The target is the bacterial transcriptional regulator MntR: MLTSTLEDYLEAIIILTKKNKKARIKDIGQHLKVKNPSVVSAVSTLIENGYARQKRYSHVELTQKGRIAAEQIHQKHKTIAKFLKDILKIDEHTAKKDACKIEHIISPQTYKKILLALEETER

The starting binder was this nanobody, numbered sequentially along its chain: QVQLVESGGGLVQPRGSLRLSCAASGFSIRYYLMSWYRQAPGKEREMVSTIFGLDDFTNYSDSVKGRFTISRDNAKNTVYLHMNSLKPEDTAVYYCNAIGGDRGPWGQGTQVTVSS

Every structure and binding effect described here was computed, and none was measured.

The first mutant combined D55->S, T58->Q and N59->L in the binder's CDR2. D55 had only grazed target H74 and K78, while T58 hydrogen-bonded to target K18 and N59 to target E71. With these substitutions in the binder, predicted affinity fell sharply, and the starting design remained the reference, the best so far and the basis for the next mutant. No reliable bound structure emerged. Lost hydrogen bonding was a plausible cause, though no single substitution could be blamed.

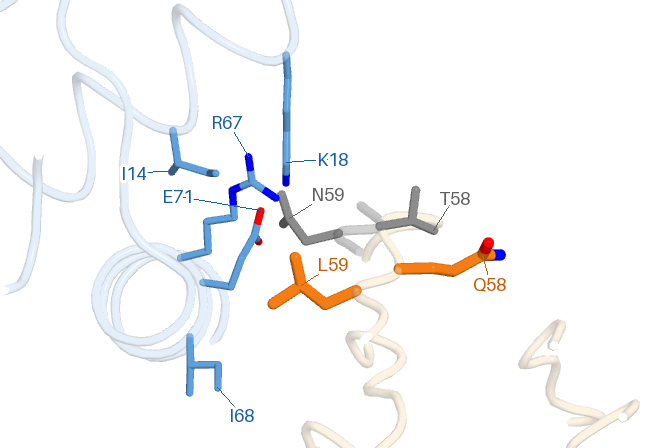
Binder N59->L and T58->Q near target K18 and E71, with old side chains gray, new ones orange and target residues blue. Here and below, any dashes link polar atoms that lie close in one sampled model; only those that persist from model to model count as bonds in the text.

Y32->F removed the hydroxyl from a CDR1 tyrosine that rested against target L115. The computed effect on binding was unfavorable. The mutant could not be placed with confidence, and the old hydrophobic contact, which phenylalanine might have kept, did not explain the loss.

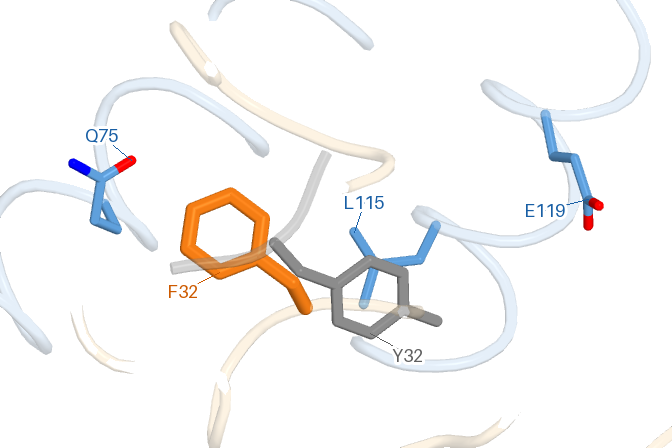
Binder Y32->F beside target Q75, L115 and E119.

Y31->I, Y32->N and T50->Y came together. In CDR1, Y31 lay against target K82, L118, E119 and E122, hydrogen-bonding to the last, and Y32 touched target L115; in CDR2, T50 hydrogen-bonded to target E71. In the model, the set appeared to leave the nanobody much worse at binding. No convincing complex formed, perhaps because aromatic surface was lost in one loop while a bulky ring crowded the other.

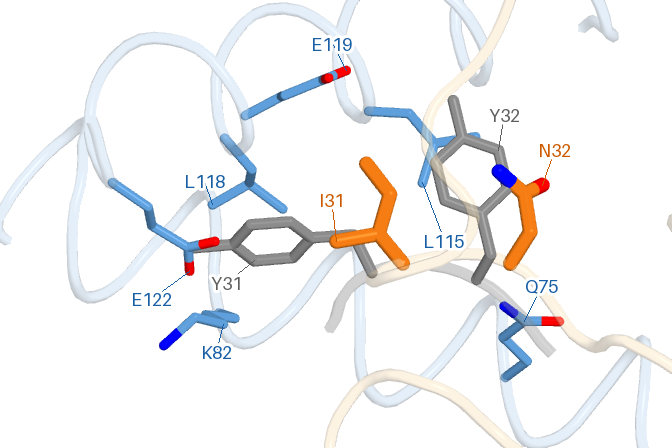
Binder Y31->I and Y32->N among target K82, L115, L118, E119 and E122.

T50->A and N59->H replaced the CDR2 side chains that hydrogen-bonded to target E71. By the model's reckoning, this was a weaker binder than the reference. Its position on the target was uncertain, but alanine has no hydroxyl to offer a carboxylate and histidine holds its donors differently from asparagine, so the glutamate may have been left poorly partnered.

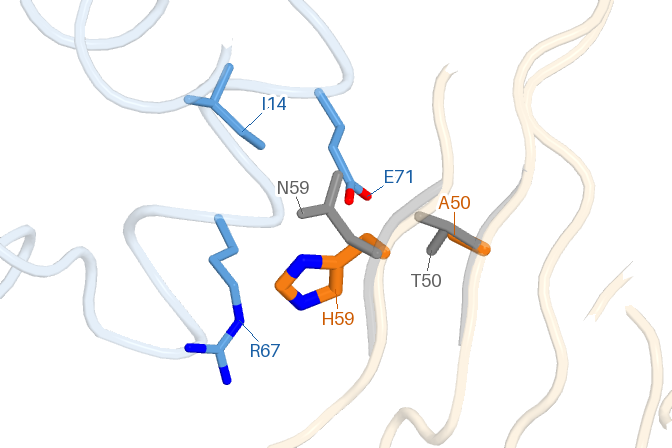
Binder N59->H and T50->A, laid onto the reference pose, near target I14, R67 and E71.

L54->E put an acid in place of a CDR2 leucine nestled against target K78, T79 and K82. Once it was in, predicted affinity dropped steeply. There was no dependable structure to inspect. Nearby lysines might seem to invite a glutamate, but their long methylene stems also make a greasy surface, and that was probably what the leucine used.

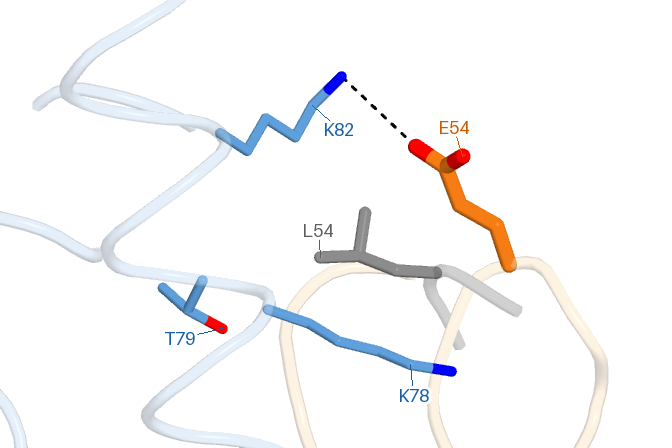
Binder L54->E beside target K78, T79 and K82.

Another mutant carried Y31->G, L33->D and T50->I. Y31 had covered the target patch around L118 and E122, L33 in CDR1 lay across target E71, Q72 and Q75, and T50 hydrogen-bonded to that same E71. The modelled effect on binding was strongly unfavorable, with no trustworthy arrangement of the chains. Removing a ring, setting an acid beside a glutamate and losing a hydroxyl could each have contributed.

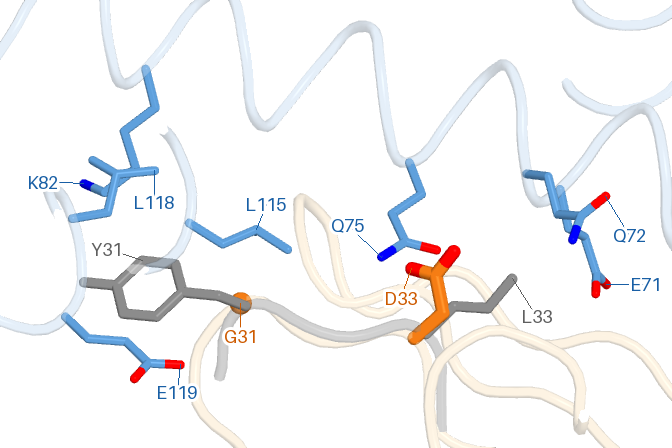
Binder Y31->G and L33->D, superimposed on the reference pose, with target E71, Q72, Q75, K82 and L118.

N59->L was then made alone, replacing the CDR2 amide that touched and hydrogen-bonded to target E71. It appeared to leave the modelled nanobody far worse at binding. No clear binding mode was found, suggesting that in this background the loop depended on its polar link to the glutamate, which a leucine side chain cannot supply.

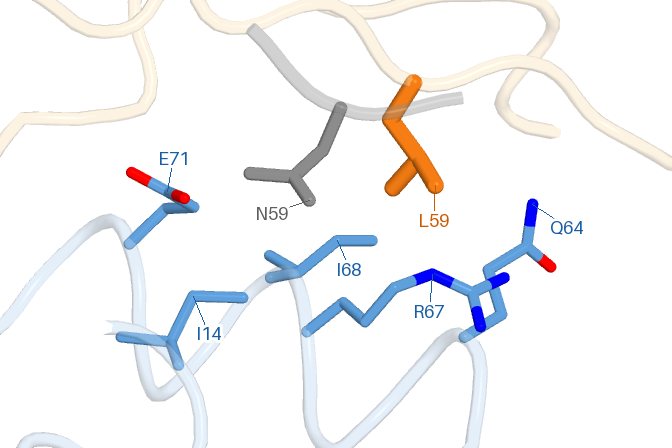
Binder N59->L near target I14, R67, I68 and E71.

R30->Y was paired with I99->V. R30 in CDR1 formed a salt bridge with target E122 while sitting near the like charge of target K82, and I99 in CDR3 leaned on target Q72. The model rated this mutant a weaker binder than the reference and could not dock it securely. The lost salt bridge or the shorter aliphatic side chain may have outweighed any relief of repulsion.

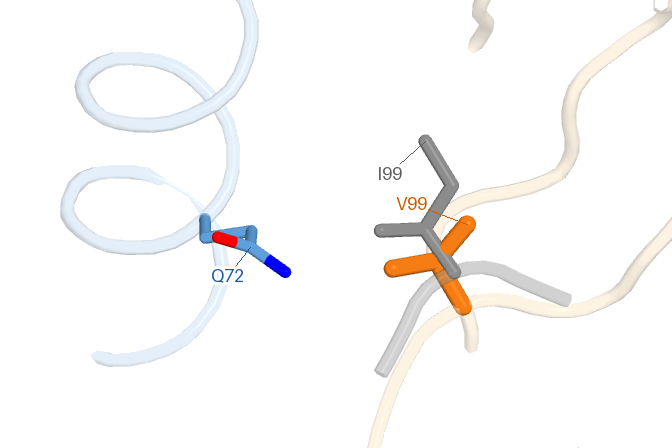
Binder I99->V, overlaid on the reference pose, next to target Q72.

S28->T, Y32->R and R103->I followed. In CDR1, S28 touched target E119 and Y32 touched target L115, whereas R103 in CDR3 had no lasting contact. With all three in the binder, predicted affinity roughly held, and the reference was unchanged. T28 still met target E119, R32 exchanged the hydrophobic contact for a salt bridge to that glutamate, and I103 found no steady partner. Binder D55 also gained a salt bridge to target K78, so gains and losses may have cancelled.

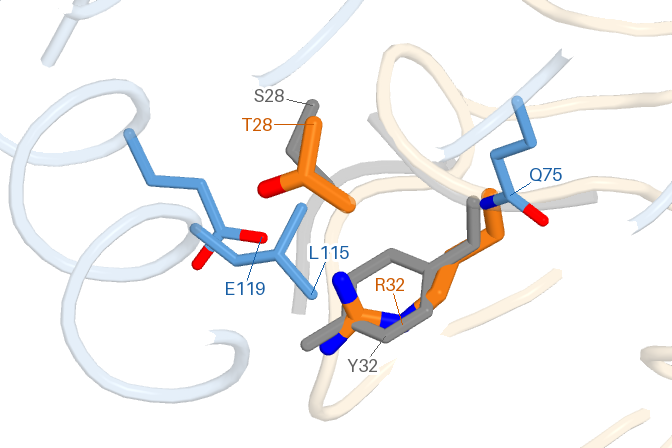
Binder Y32->R and S28->T with target Q75, L115 and E119.

N59->E placed a carboxylate where the binder's asparagine had hydrogen-bonded to target E71. Its computed effect on binding was very unfavorable. The complex was too uncertain to interpret, but replacing a glutamate's hydrogen-bond partner with another negative charge probably introduced repulsion.

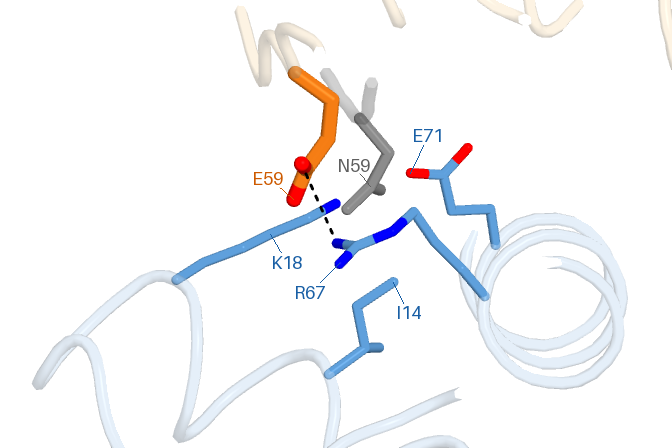
Binder N59->E near target I14, K18, R67 and E71.

F52->H came with G100->A. F52 in CDR2 had lain against target Q75 and K78, and G100 in CDR3 made no consistent contact. In the model, the pair appeared to make the nanobody much better at binding, and this mutant became the reference. H52 hydrogen-bonded to target E71 and K78 and sat against target H74, while A100 reached target K112. The backbones of binder G53 and T58 bonded to target Q75 and K18, respectively, and binder D55 gained a salt bridge to target K78, although binder D62 lost its bridge to target R67. Histidine plausibly suited this charged surface as a flat ring able both to donate and to accept hydrogen bonds, but its share could not be separated from the alanine's.

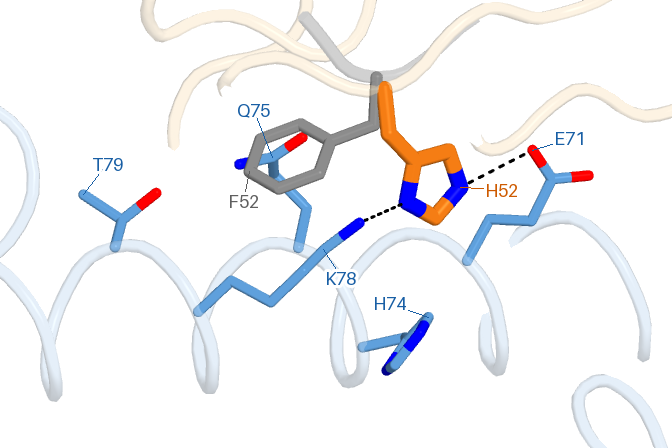
Binder F52->H among target E71, H74, Q75 and K78.

On that background, S28->A and Y32->R altered CDR1, where S28 touched target E119 and Y32 now hydrogen-bonded to it as well as contacting target L115. By the model's reckoning, the mutant bound about as well as the reference, and it was not kept. A28 preserved the serine's contact, and R32 stayed against target L115 while forming a salt bridge to target E119. One polar interaction had apparently replaced another of similar worth.

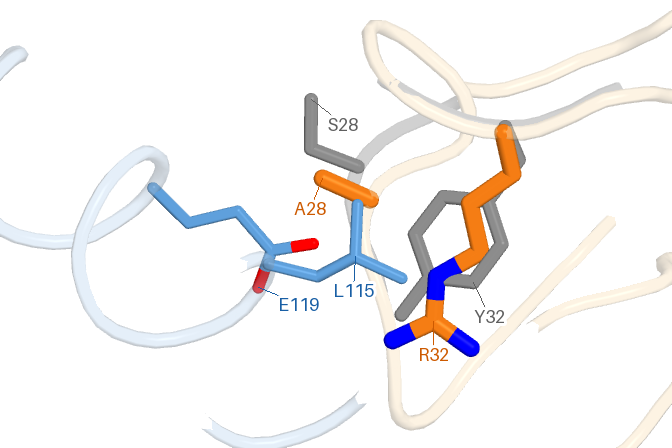
Binder Y32->R and S28->A beside target L115 and E119.

G53->E added a side chain to the CDR2 glycine whose backbone hydrogen-bonded to target Q75. With glutamate there, predicted affinity fell a long way, and no well-defined complex remained. A backbone so close to the target helix may have left little room, or the loop may have needed a conformation that glycine adopts more easily.

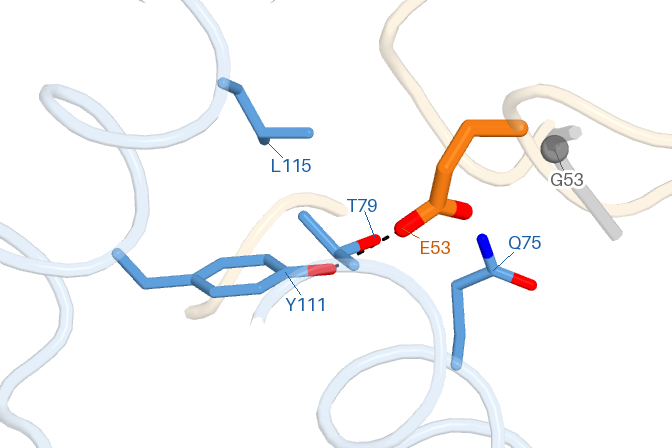
Binder G53->E near target Q75, T79, Y111 and L115.

F57->M exchanged a CDR2 ring lying against target I14, K18 and H74 for a flexible thioether. The predicted effect on binding was favorable, and the substitution was carried into the reference. M57 retained only the contact with target K18, while the backbone of binder Y60 gained a hydrogen bond to target R67. The slimmer side chain may have let the neighboring backbone settle closer to the target.

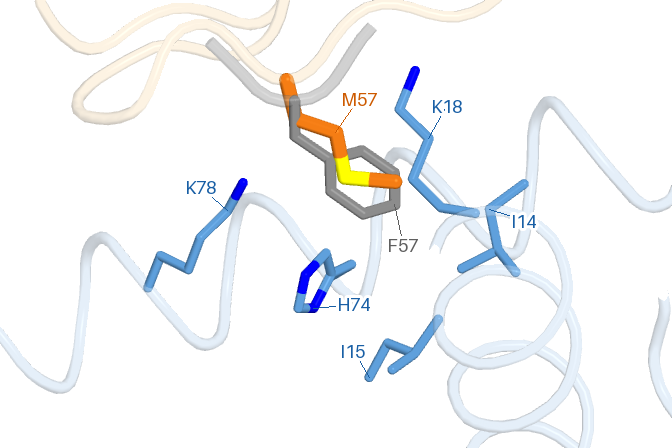
Binder F57->M with target I14, I15, K18 and H74.

H52->R replaced the binder histidine that hydrogen-bonded to target E71 and K78 and touched target H74. In the model, this seemed to leave the nanobody worse at binding. R52 formed a salt bridge to target E71 and lay along target H74 and Q75, and the backbone of binder Y31 bonded to that glutamine. However, binder T50 lost its hold on target E71, and target K78 lost both the histidine's hydrogen bond and its packing with binder D55. The longer side chain probably disrupted more than its salt bridge repaid.

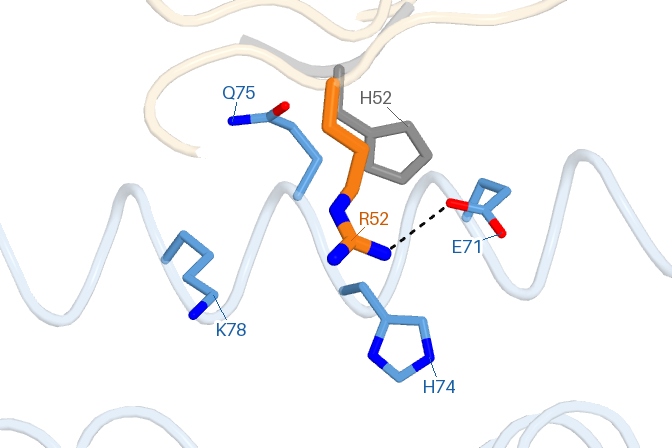
Binder H52->R among target E71, H74, Q75 and K78.

S28->R, Y32->L and N59->L were introduced together, at positions that respectively touched target E119, touched target L115 and hydrogen-bonded to target E71. The model judged this mutant a stronger binder than the reference, which it replaced. R28 and L32 kept the same partners, while L59 fitted against target I14 and E71 and made a backbone hydrogen bond to target R67. Binder M57 picked up target H74, and binder A100 let go of target K112. N59->L alone had been very damaging in the starting design; perhaps binder H52 now satisfied the glutamate and freed position 59 for a hydrophobic role. The CDR1 substitutions could also have supplied the gain.

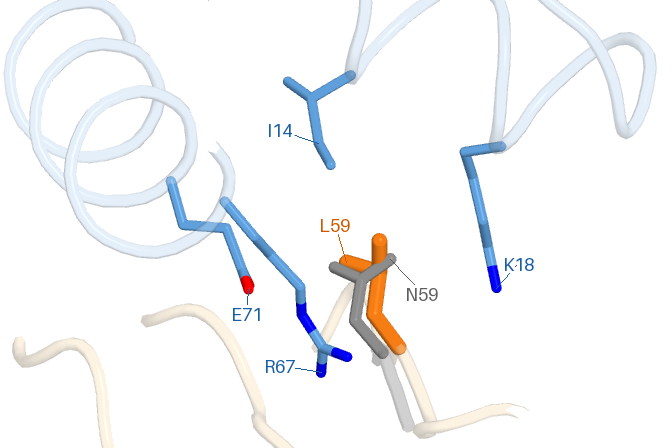
Binder N59->L beside target I14, K18, R67 and E71.

L32->F put a ring where the CDR1 leucine met target L115. With it in the binder, predicted affinity fell markedly. F32 still touched that residue, but binder D102 in CDR3 lost contact with target P108. Phenylalanine had now fared worse than both tyrosine and leucine here. A rigid ring without a compensating polar group may have fitted poorly, though the contacts hardly explained so large a loss.

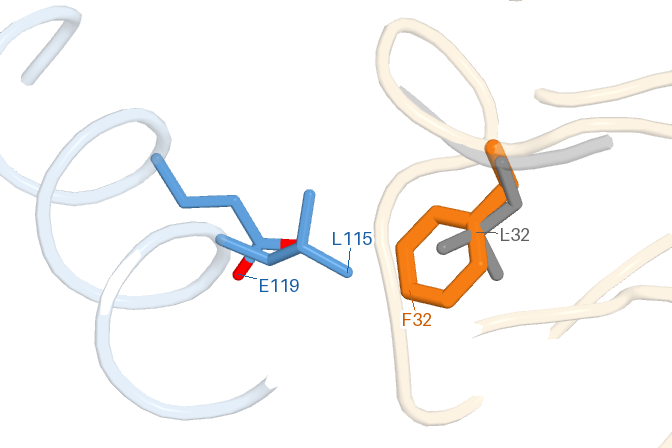
Binder L32->F next to target L115 and E119.

L54->Y enlarged the CDR2 residue resting on target K78 and K82. The computed effect on binding was strongly unfavorable. Y54 kept both lysines, reached target Q75 and hydrogen-bonded to target T79, and the backbone of binder Y31 bonded to target Q75. Yet Y31 lost target E119, and M47 in the binder's framework lost its backbone bond to target Q64 and its contact with target R67. The bigger ring may have tilted the nanobody, making local contacts at the expense of distant ones.

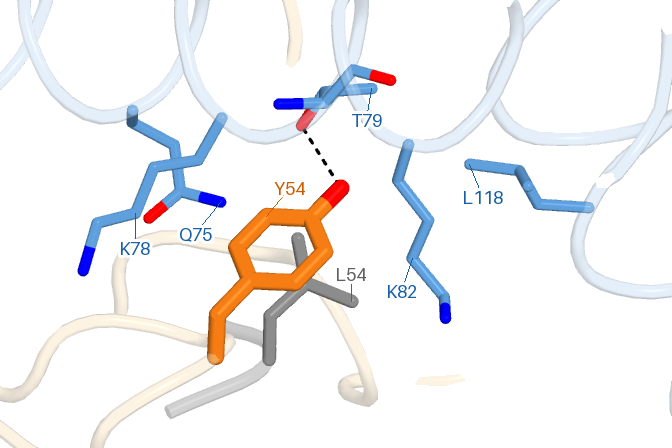
Binder L54->Y among target Q75, K78, T79 and K82.

Y31->I replaced the CDR1 tyrosine that spanned target K82, L118, E119 and E122 and hydrogen-bonded to the last of these. It appeared to leave the modelled nanobody much worse at binding. I31 reached only target L115 and E119; binder Y37 gained a contact with target I68, and binder D102 lost target P108. A short branched side chain probably could not replace the ring's reach and its hydroxyl.

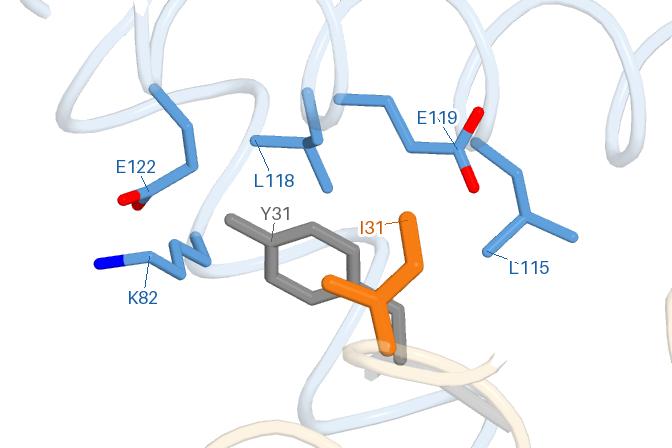
Binder Y31->I with target K82, L115, L118, E119 and E122.

The best design overall carried S28->R, Y32->L, F52->H, F57->M, N59->L and G100->A. It had a confidently modelled interface and was predicted to bind far better than the starting nanobody.

Its sequence was: QVQLVESGGGLVQPRGSLRLSCAASGFRIRYLLMSWYRQAPGKEREMVSTIHGLDDMTLYSDSVKGRFTISRDNAKNTVYLHMNSLKPEDTAVYYCNAIAGDRGPWGQGTQVTVSS

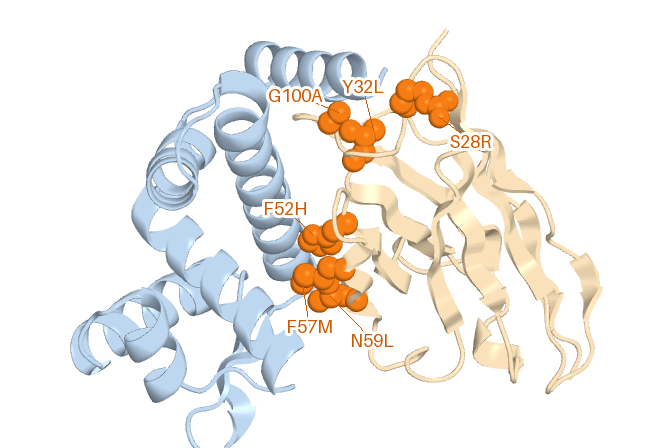
The whole final complex, with the target pale blue, the binder pale orange and side chains that differ from the start as orange spheres.

The predictions favored a binder whose CDR2 met the helical target surface around E71, H74, Q75 and K78 with compact polar groups. Binder T50 and H52 shared the glutamate, H52 and D55 engaged the lysine, and a glycine at 53 brought the backbone up to the glutamine. Around this center they favored moderately sized hydrophobic residues: leucine at 54 against target K78 and K82, and methionine at 57 against target K18. Binder position 59 preferred asparagine among the residues tried in the starting background, and accepted leucine only alongside other substitutions.

In CDR1, the predictions favored keeping tyrosine at 31 across target K82, L118, E119 and E122. The best design also had leucine at 32 on target L115 and retained binder R30 and L33, although those two were never changed alone. Binder position 28 tolerated several side chains, and added salt bridges to target E119 came with no clear gain. What the models disfavored in the binder were glutamate at 53, 54 or 59, phenylalanine at 32, tyrosine at 54, arginine at 52 and loss of the tyrosine at 31, even where the replacement made new contacts of its own.